Client: The target is a DeoR-like transcriptional repressor C-terminal sensor domain-containing protein.

Target sequence: MAAAALDLLPGAEGSIVLDGGTTTAALAELLPAERRLLAVTSSVPIAARLSAAPGVTLHVLGGRVRGVTQCAVGETTVRALSELRVDVAFLGANGISPTHGFTTPDDAEASVKRAMVRAGQRVVVLADSSKLDREHLVRFAAPEDVDVLVTDAEADPGVVAELEKAGIDVVLA

Starting minibinder sequence: QEYFEFDDEGMQIVVMLLKYLQEGNLDAFEEYWEKNKGYIDENFSDEAKQFLLDMLDAARARAAQ

The predicted pose of the binder on its target:
């Protein structure tokens, strides 16, 4: 999934938001130095990785860091994101329903993800097929808010067809 | 569960400390902590400091095996 997301990076000197999670962390490891991207993240582990990445300009969002996820949440984080506009926002999701949208179990994380969606001129979700046809407590994006879903080849073709009908470009990797 | 509040400068310190942990460079972690001790002592909660030091201790225990 991360390698397929490389094709979705903006051009030279472009800007991205990286949500926390293993798939977005894998993408962070692959960022091409010559692209000279500005990368914005709330994830301490991703920020630590990118601090040594050649060519990447890193913007770390402060706030209340959750010990479990090691990602910043809260009003300060959301406010900082609300003042940003980036070329592409890359997010994870815990549940994806073609009719309801993109969900996560925690309200504080959902508020940050919602702000990331608004900050992105293009919104890309990275999620394996086990997340499809699932709903968690808090929605952070409706189907129309997401441009691309990158998932794996085990995705149910029926669910993929429904997502595409909702206007989402589904990339099977 | 647990939350730790960091401003922008504090977050930069945390990011560097985690970088050293990711690299296995535990001496650099301790040197960087000592260099920034004034800021850490003034601006980090006791719980945040203990959380970071516990990560160092766990990493040192693994390295001694």
């Amino acid at each position: 999934m991360a390698a397929a997301a490389l094709d979705l990076l903006p051009g030279a000197e472009g800007s991205i938001v990286l949500d926390g999670g293993t798939t977005t962390a894998a993408l962070a490891e692959l960022l091409p130095a010559e692209r000279r991207l500005l990368a914005v993240t709330s994830s301490v582990p991703i920020a630590a990785r990118l601090s040594a990445a050649p060519g990447v300009t890193l913007h770390v969002l402060g706030g209340r860091v959750r010990g479990v996820t090691q990602c910043a949440v809260g009003e300060t984080t959301v406010r900082a994101l609300s003042e940003l506009r980036v070329d592409v926002a890359f997010l994870g999701a815990n549940g994806i329903s073609p009719t309801h949208g993109f969900t996560t179990p925690d309200d504080a994380e959902a508020s940050v993800k919602r702000a990331m969606v608004r900050a992105g001129q293009r919104v890309v979700v990275l999620a394996d097929s086990s997340k499809l046809d699932r709903e968690h407590l808090v929605r952070f994006a409706a189907p129309e808010d997401v441009d691309v879903l990158v998932t794996d080849a085990e995705a149910d073709p029926g669910v993929v067809a429904e997502l595409e009908k909702a206007g989402i470009d589904v990339v099977l990797a | 569960q647990e939350y730790f509040e960091f401003d922008d400068e504090g977050m930069q310190i945390v990011v560097m400390l985690l970088k050293y942990l990711q690299e296995g460079n535990l001496d650099a972690f301790e040197e960087y902590w000592e260099k920034n001790k004034g800021y850490i002592d003034e601006n980090f909660s006791d719980e945040a400091k203990q959380f970071l030091l516990d990560m160092l201790d766990a990493a040192r225990a693994r390295a001694a095996q």

Consultant: All structures here are computed, and each mutation's effect is inferred from a predicted interface rather than measured.

Client: What happens with the binder mutations V14->T and Q22->R in helix 1, plus M55->E in helix 3?

Consultant: The starting binder has no reliable placement on the target, so the old contacts are unknown. Predicted binding is reduced. This candidate cannot be placed reliably either, leaving no contacts to explain the loss, and the starting design remains the parent.

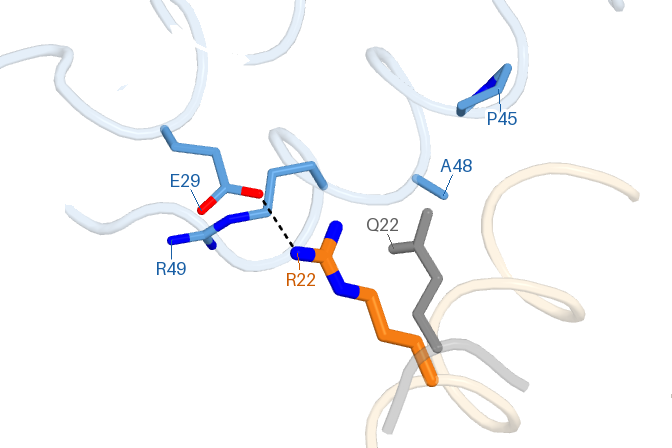
Binder Q22->R near target E29, P45, A48 and R49, with the old side chain gray, the new one orange and target residues blue. Here and below, any dashes link polar atoms that lie close in one sampled model; the discussion ignores those that don't recur across predictions.

Client: What about F51->W in helix 3?

Consultant: What F51 touches is likewise uncertain. The modelled interface improves greatly, and this candidate becomes the parent. W51 rests against target V65, G67 and Q70 and hydrogen-bonds to the G67 backbone. Tryptophan offers a broader ring and an NH donor that phenylalanine lacks, which probably helps fix the binder in one orientation.

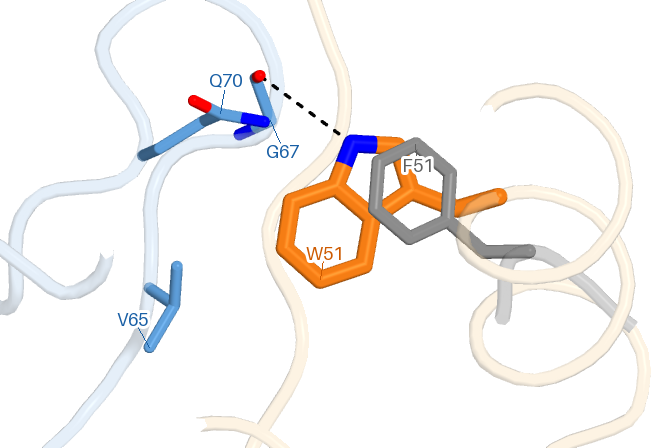
Binder F51->W with target V65, G67 and Q70.

Client: How does M11->R in helix 1 fare?

Consultant: M11 lies against target G62 and V65. Computed binding goes down sharply, and the binder's position becomes uncertain. Methionine is flexible and nonpolar, so the likely problem is putting a charged group against a surface that cannot compensate for the water it sheds.

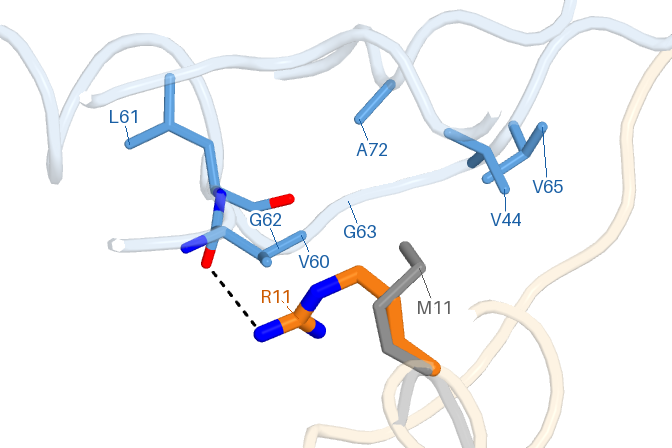
Binder M11->R amid target residues including V44, G62 and V65.

Client: And F4->L, in the binder's first strand?

Consultant: F4 makes a backbone hydrogen bond with target V65 and leans on target G67. The candidate comes out far behind in the prediction, with no dependable docking. Leucine could make the same backbone bond, which points to the lost ring. Glycine leaves its backbone exposed, and a flat aromatic face may cover it better than a branched side chain.

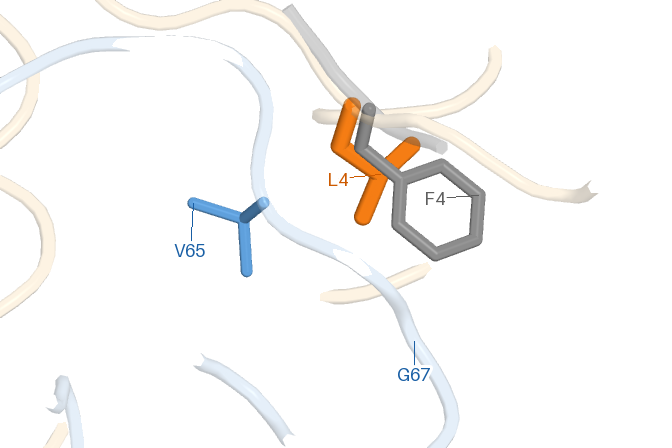
Binder F4->L beside target V65 and G67.

Client: What does K19->Q do in helix 1?

Consultant: K19 touches A48 on a target helix. The modelled interface deteriorates. Q19 keeps that contact and adds a hydrogen bond to target S51, so the contacts do not explain the decline.

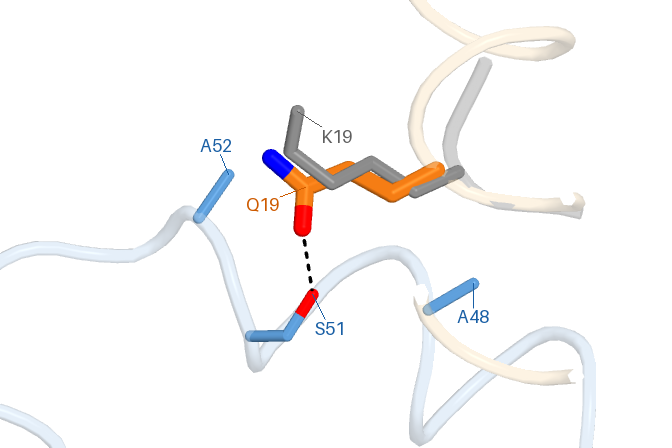
Binder K19->Q with target A48, S51 and A52.

Client: Back at position 11, what about M11->E?

Consultant: This again replaces the methionine covering target G62 and V65. Predicted binding is greatly reduced, and no trustworthy arrangement emerges. Since both charge signs fare badly, the site probably needs nonpolar packing.

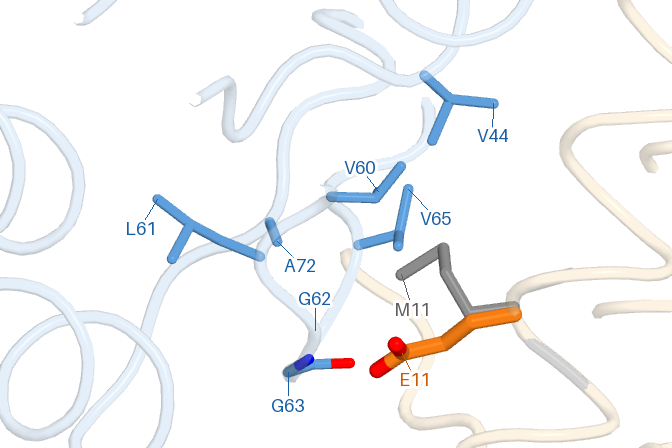
Binder M11->E laid onto the parent's pose, near target V44, G62 and V65.

Client: Suppose Y3->F and E5->N in the strand come with E23->L in helix 1?

Consultant: Y3 contacts target R64, R66 and V73 and hydrogen-bonds to R66. E5 lies against target R64, while E23 grazes target A52. Computed binding falls steeply. F3 keeps the packing but loses the hydrogen bond, N5 only brushes target G63 and R64, and L23 has no consistent partner. Losing the hydroxyl or the negative charge near these arginines could matter, but the effects cannot be separated.

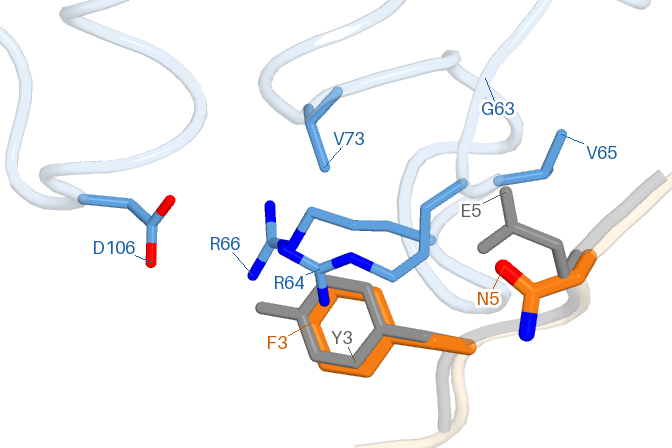
Binder Y3->F and E5->N with target G63, R64, R66 and V73.

Client: What comes of E2->Q, in the loop before the strand?

Consultant: E2 pairs its backbone with that of target G67. Predicted binding is essentially unchanged, so the parent stays. Q2 preserves the bond, and binder V15 picks up a contact with target V60. An interaction through the backbone plausibly has little need for the side chain's charge.

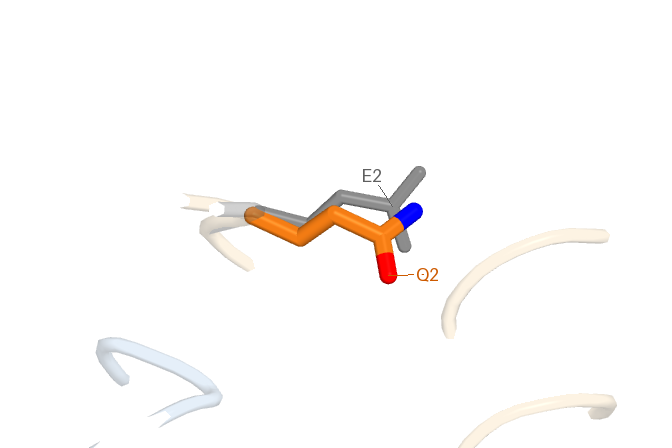
Binder E2->Q, with no target residue close enough to be drawn.

Client: And M55->Q in helix 3?

Consultant: M55 only just reaches target Q70. The candidate comes out behind in the prediction, although Q55 forms a hydrogen bond to Q70. Such a bond may gain little when both partners could bond to water instead, but the contacts give no clear cause for the loss.

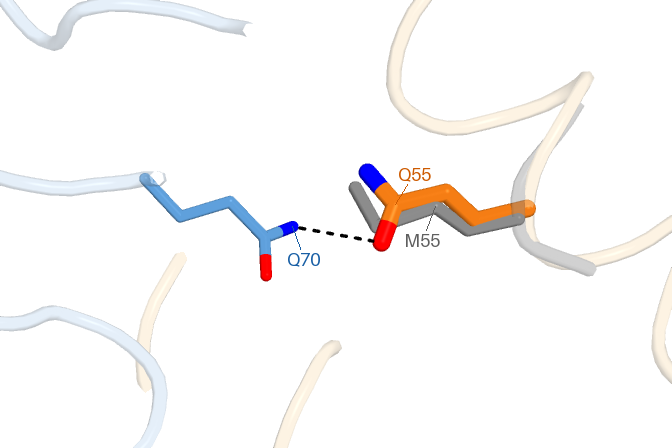
Binder M55->Q next to target Q70.

Client: How do E2->K, F6->G and K19->M do together?

Consultant: E2 bonds to the target's G67 backbone, F6 in the strand covers target V65, and K19 meets target A48. The modelled interface deteriorates severely, leaving the binder without a credible placement. Glycine removes a ring and makes a strand more flexible, so it is a reasonable suspect, though it is not tested alone.

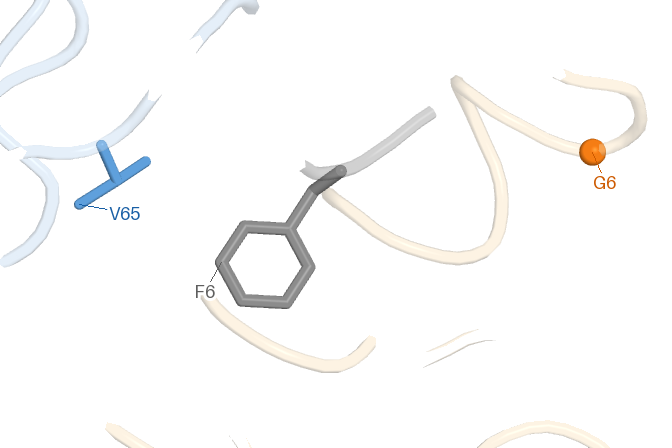
Binder F6->G laid onto the parent's pose, beside target V65.

Client: What about V14->Q, L18->H and Q22->A, all along helix 1?

Consultant: V14 skims target V44, and L18 sits against target V44 and P45. Q22 touches target A48 and hydrogen-bonds to the backbone of target P45 and R49. Computed binding goes far down, and the docking is unresolved. Together, the mutations make a nonpolar helix face more polar and remove a hydrogen-bonding amide, probably spoiling the fit to the target helix.

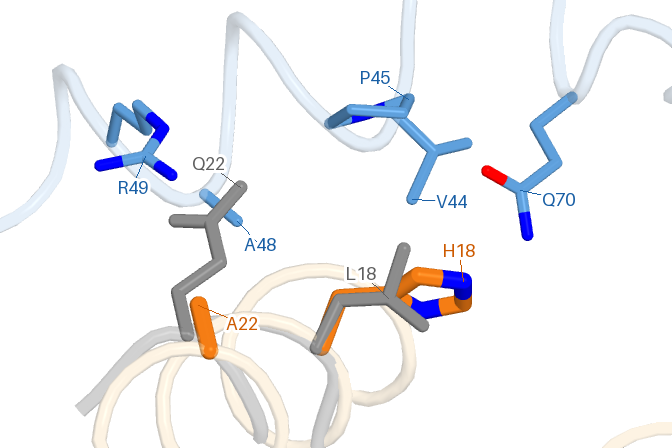
Binder L18->H and Q22->A with target V44, P45, A48 and R49.

Client: What is the prediction for K19->F?

Consultant: The parent's lysine rests on target A48. Predicted binding is reduced. F19 reaches both A48 and A52 on the target, and binder F6 gains a backbone hydrogen bond with target G63. These additions leave the result unexplained, and show that extra contacts need not mean a better prediction.

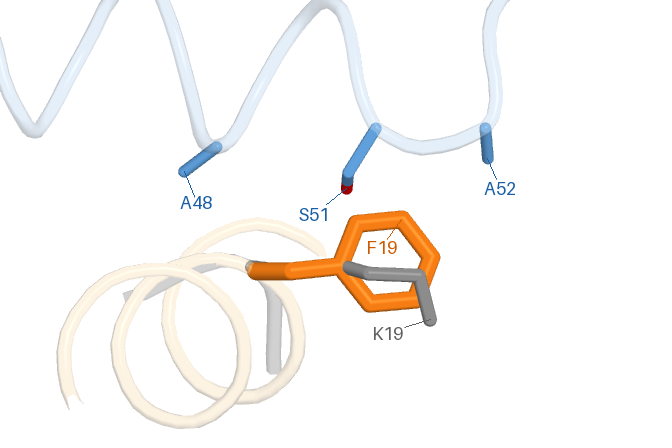
Binder K19->F near target A48, S51 and A52.

Client: And the combination E2->D, M11->A and K19->R?

Consultant: On the target, E2 bonds to the G67 backbone, M11 covers G62 and V65, and K19 touches A48. This candidate lands far behind in the prediction, with no well-defined binding position. Two mutations conserve charge, whereas alanine removes most of the methionine side chain. That fits a need for nonpolar bulk at position 11 without proving it.

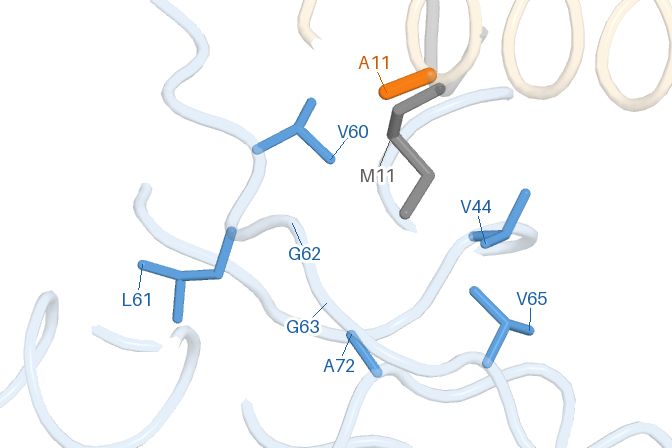
Binder M11->A laid onto the parent's pose, among target V44, G62 and V65.

Client: What follows from E2->K, F4->W and E5->L?

Consultant: E2 and F4 make backbone bonds to target G67 and V65 respectively, F4 also lies on G67, and E5 meets target R64. Predicted binding drops heavily, and the new contacts cannot be assigned. Replacing two acidic residues near target R64 and R66 may be unfavorable, or tryptophan may be too large here.

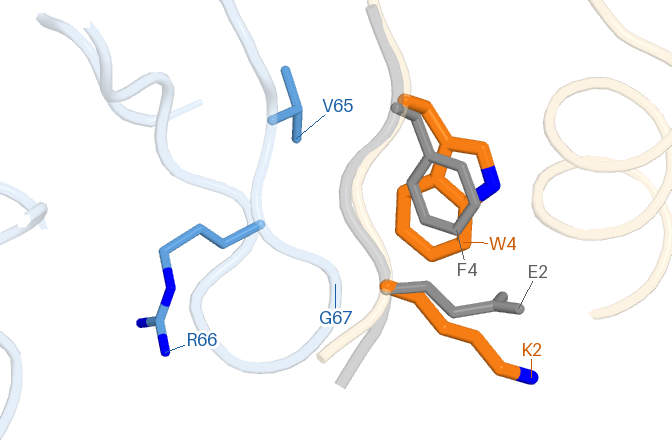
Binder F4->W and E2->K with target V65, R66 and G67.

Client: How about F4->D, E5->D and L18->F?

Consultant: F4 engages target V65 and G67, E5 touches target R64, and L18 contacts target V44 and P45. There is a large deterioration in the modelled interface, and the binder's orientation is unclear. Aspartate generally suits strands poorly, the ring at position 4 is gone, and F18 might crowd the target helix. Any of these could contribute.

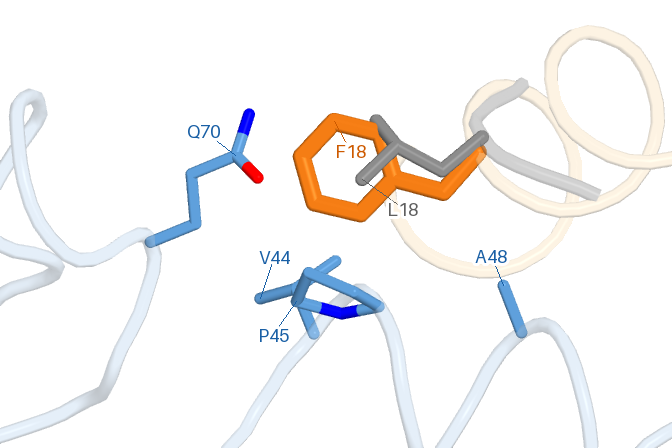
Binder L18->F laid onto the parent's pose, near target V44, P45, A48 and Q70.

Client: What happens with F4->Y, L18->V and K19->M?

Consultant: F4 bonds to the target's V65 backbone and covers G67, L18 meets target V44 and P45, and K19 touches target A48. Computed binding goes up, and this candidate becomes the parent, carrying W51 along.

Y4 retains the contacts of F4, V18 sits against target V44 and A48, and M19 spans target A48 and A52. Binder M11 and V14 now press on target V44, and binder F6 gains a backbone bond with target G63. The smaller valine may let the helix settle closer, but no mutation can take sole credit. The A52 contact and G63 bond also appear with K19->F, so they alone are unlikely to explain the gain.

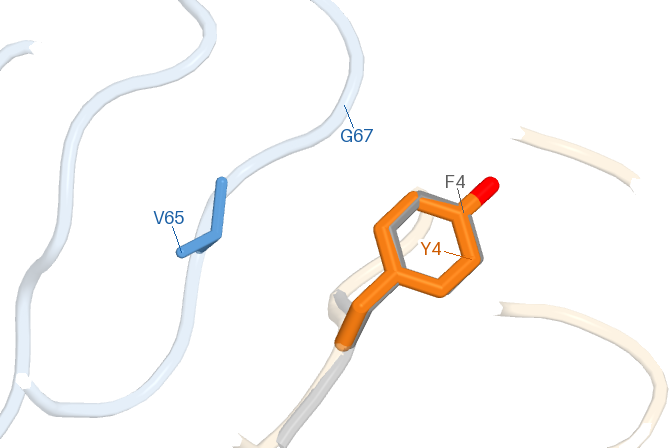
Binder F4->Y beside target V65 and G67.

Client: What does E2->Q do on this parent?

Consultant: E2 still has its backbone bond to target G67. The candidate comes out about level in the prediction and is not carried forward. Q2 makes the same bond, again suggesting that this negative charge is dispensable.

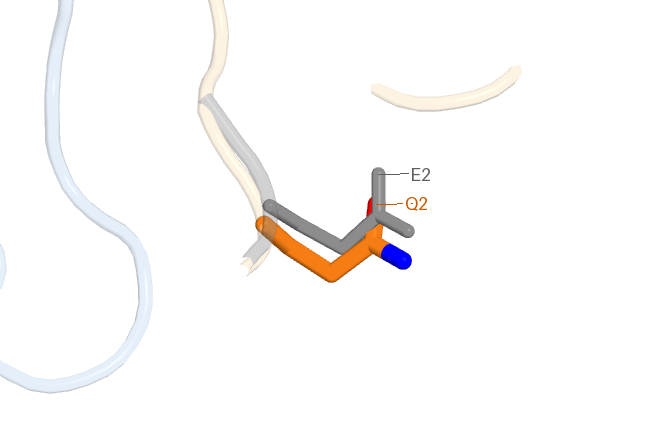
Binder E2->Q, with no target residue near enough to appear.

Client: And E2->R, Y3->W and Y4->M?

Consultant: On the target, E2 bonds to G67, Y3 lies against R64, R66 and V73, and Y4 bonds to V65 while covering G67. Predicted binding is much reduced. The backbone bonds persist and W3 keeps the same partners, but M4 loses the packing against G67. This echoes F4->L and suggests the ring matters, although the charge of R2 or the bulk of W3 could also hurt.

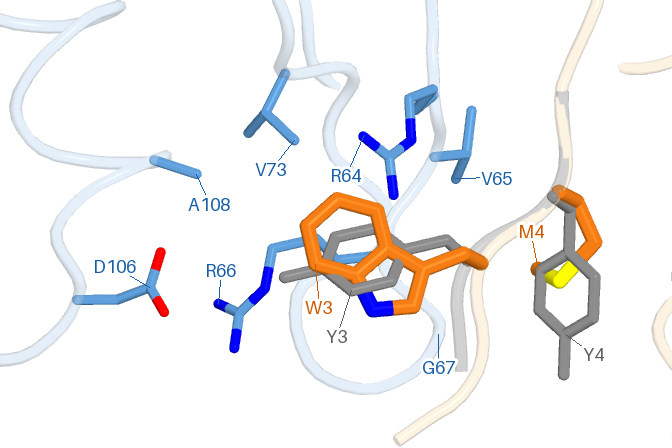
Binder Y3->W and Y4->M with target R64, V65, R66, G67 and V73.

Client: Which design is best overall?

Consultant: The one carrying F51->W, F4->Y, L18->V and K19->M. It comes out far ahead of the start in the prediction, with a confidently modelled interface.

Its sequence: QEYYEFDDEGMQIVVMLVMYLQEGNLDAFEEYWEKNKGYIDENFSDEAKQWLLDMLDAARARAAQ

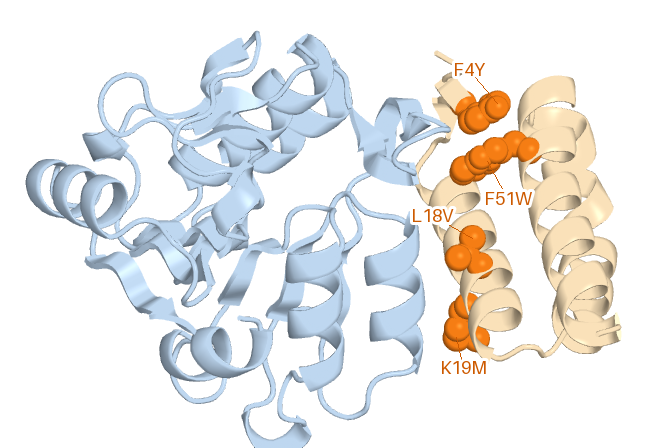
The whole final complex, with the target pale blue, the binder pale orange and side chains that differ from the start as orange spheres.

Client: What does this target want from a binder?

Consultant: The predictions favor a strand and adjoining loop whose backbone at binder positions 2, 4 and 6 pairs with target G67, V65 and G63. They favor phenylalanine or tyrosine at position 4, and accept glutamate or glutamine at position 2. Binder Y3 and E5 lie along the target's arginines and F6 covers V65, though these three change only in combinations. The clearest single gain is tryptophan at binder position 51, which supplies both packing and a hydrogen bond at target G67.

Along binder helix 1, the favored face is nonpolar and moderate in size. M11 covers target V44, G62 and V65, while V14, V15, V18 and M19 line the target helix from V44 to A52, and binder Q22 bonds to that helix's backbone.

The predictions argue against charge at binder position 11, losing the ring at 4, glutamine or phenylalanine at 19, and glutamine at 55. Less directly, they also disfavor glycine in the binder's strand, replacing its E5, and polar residues at its positions 14 and 18.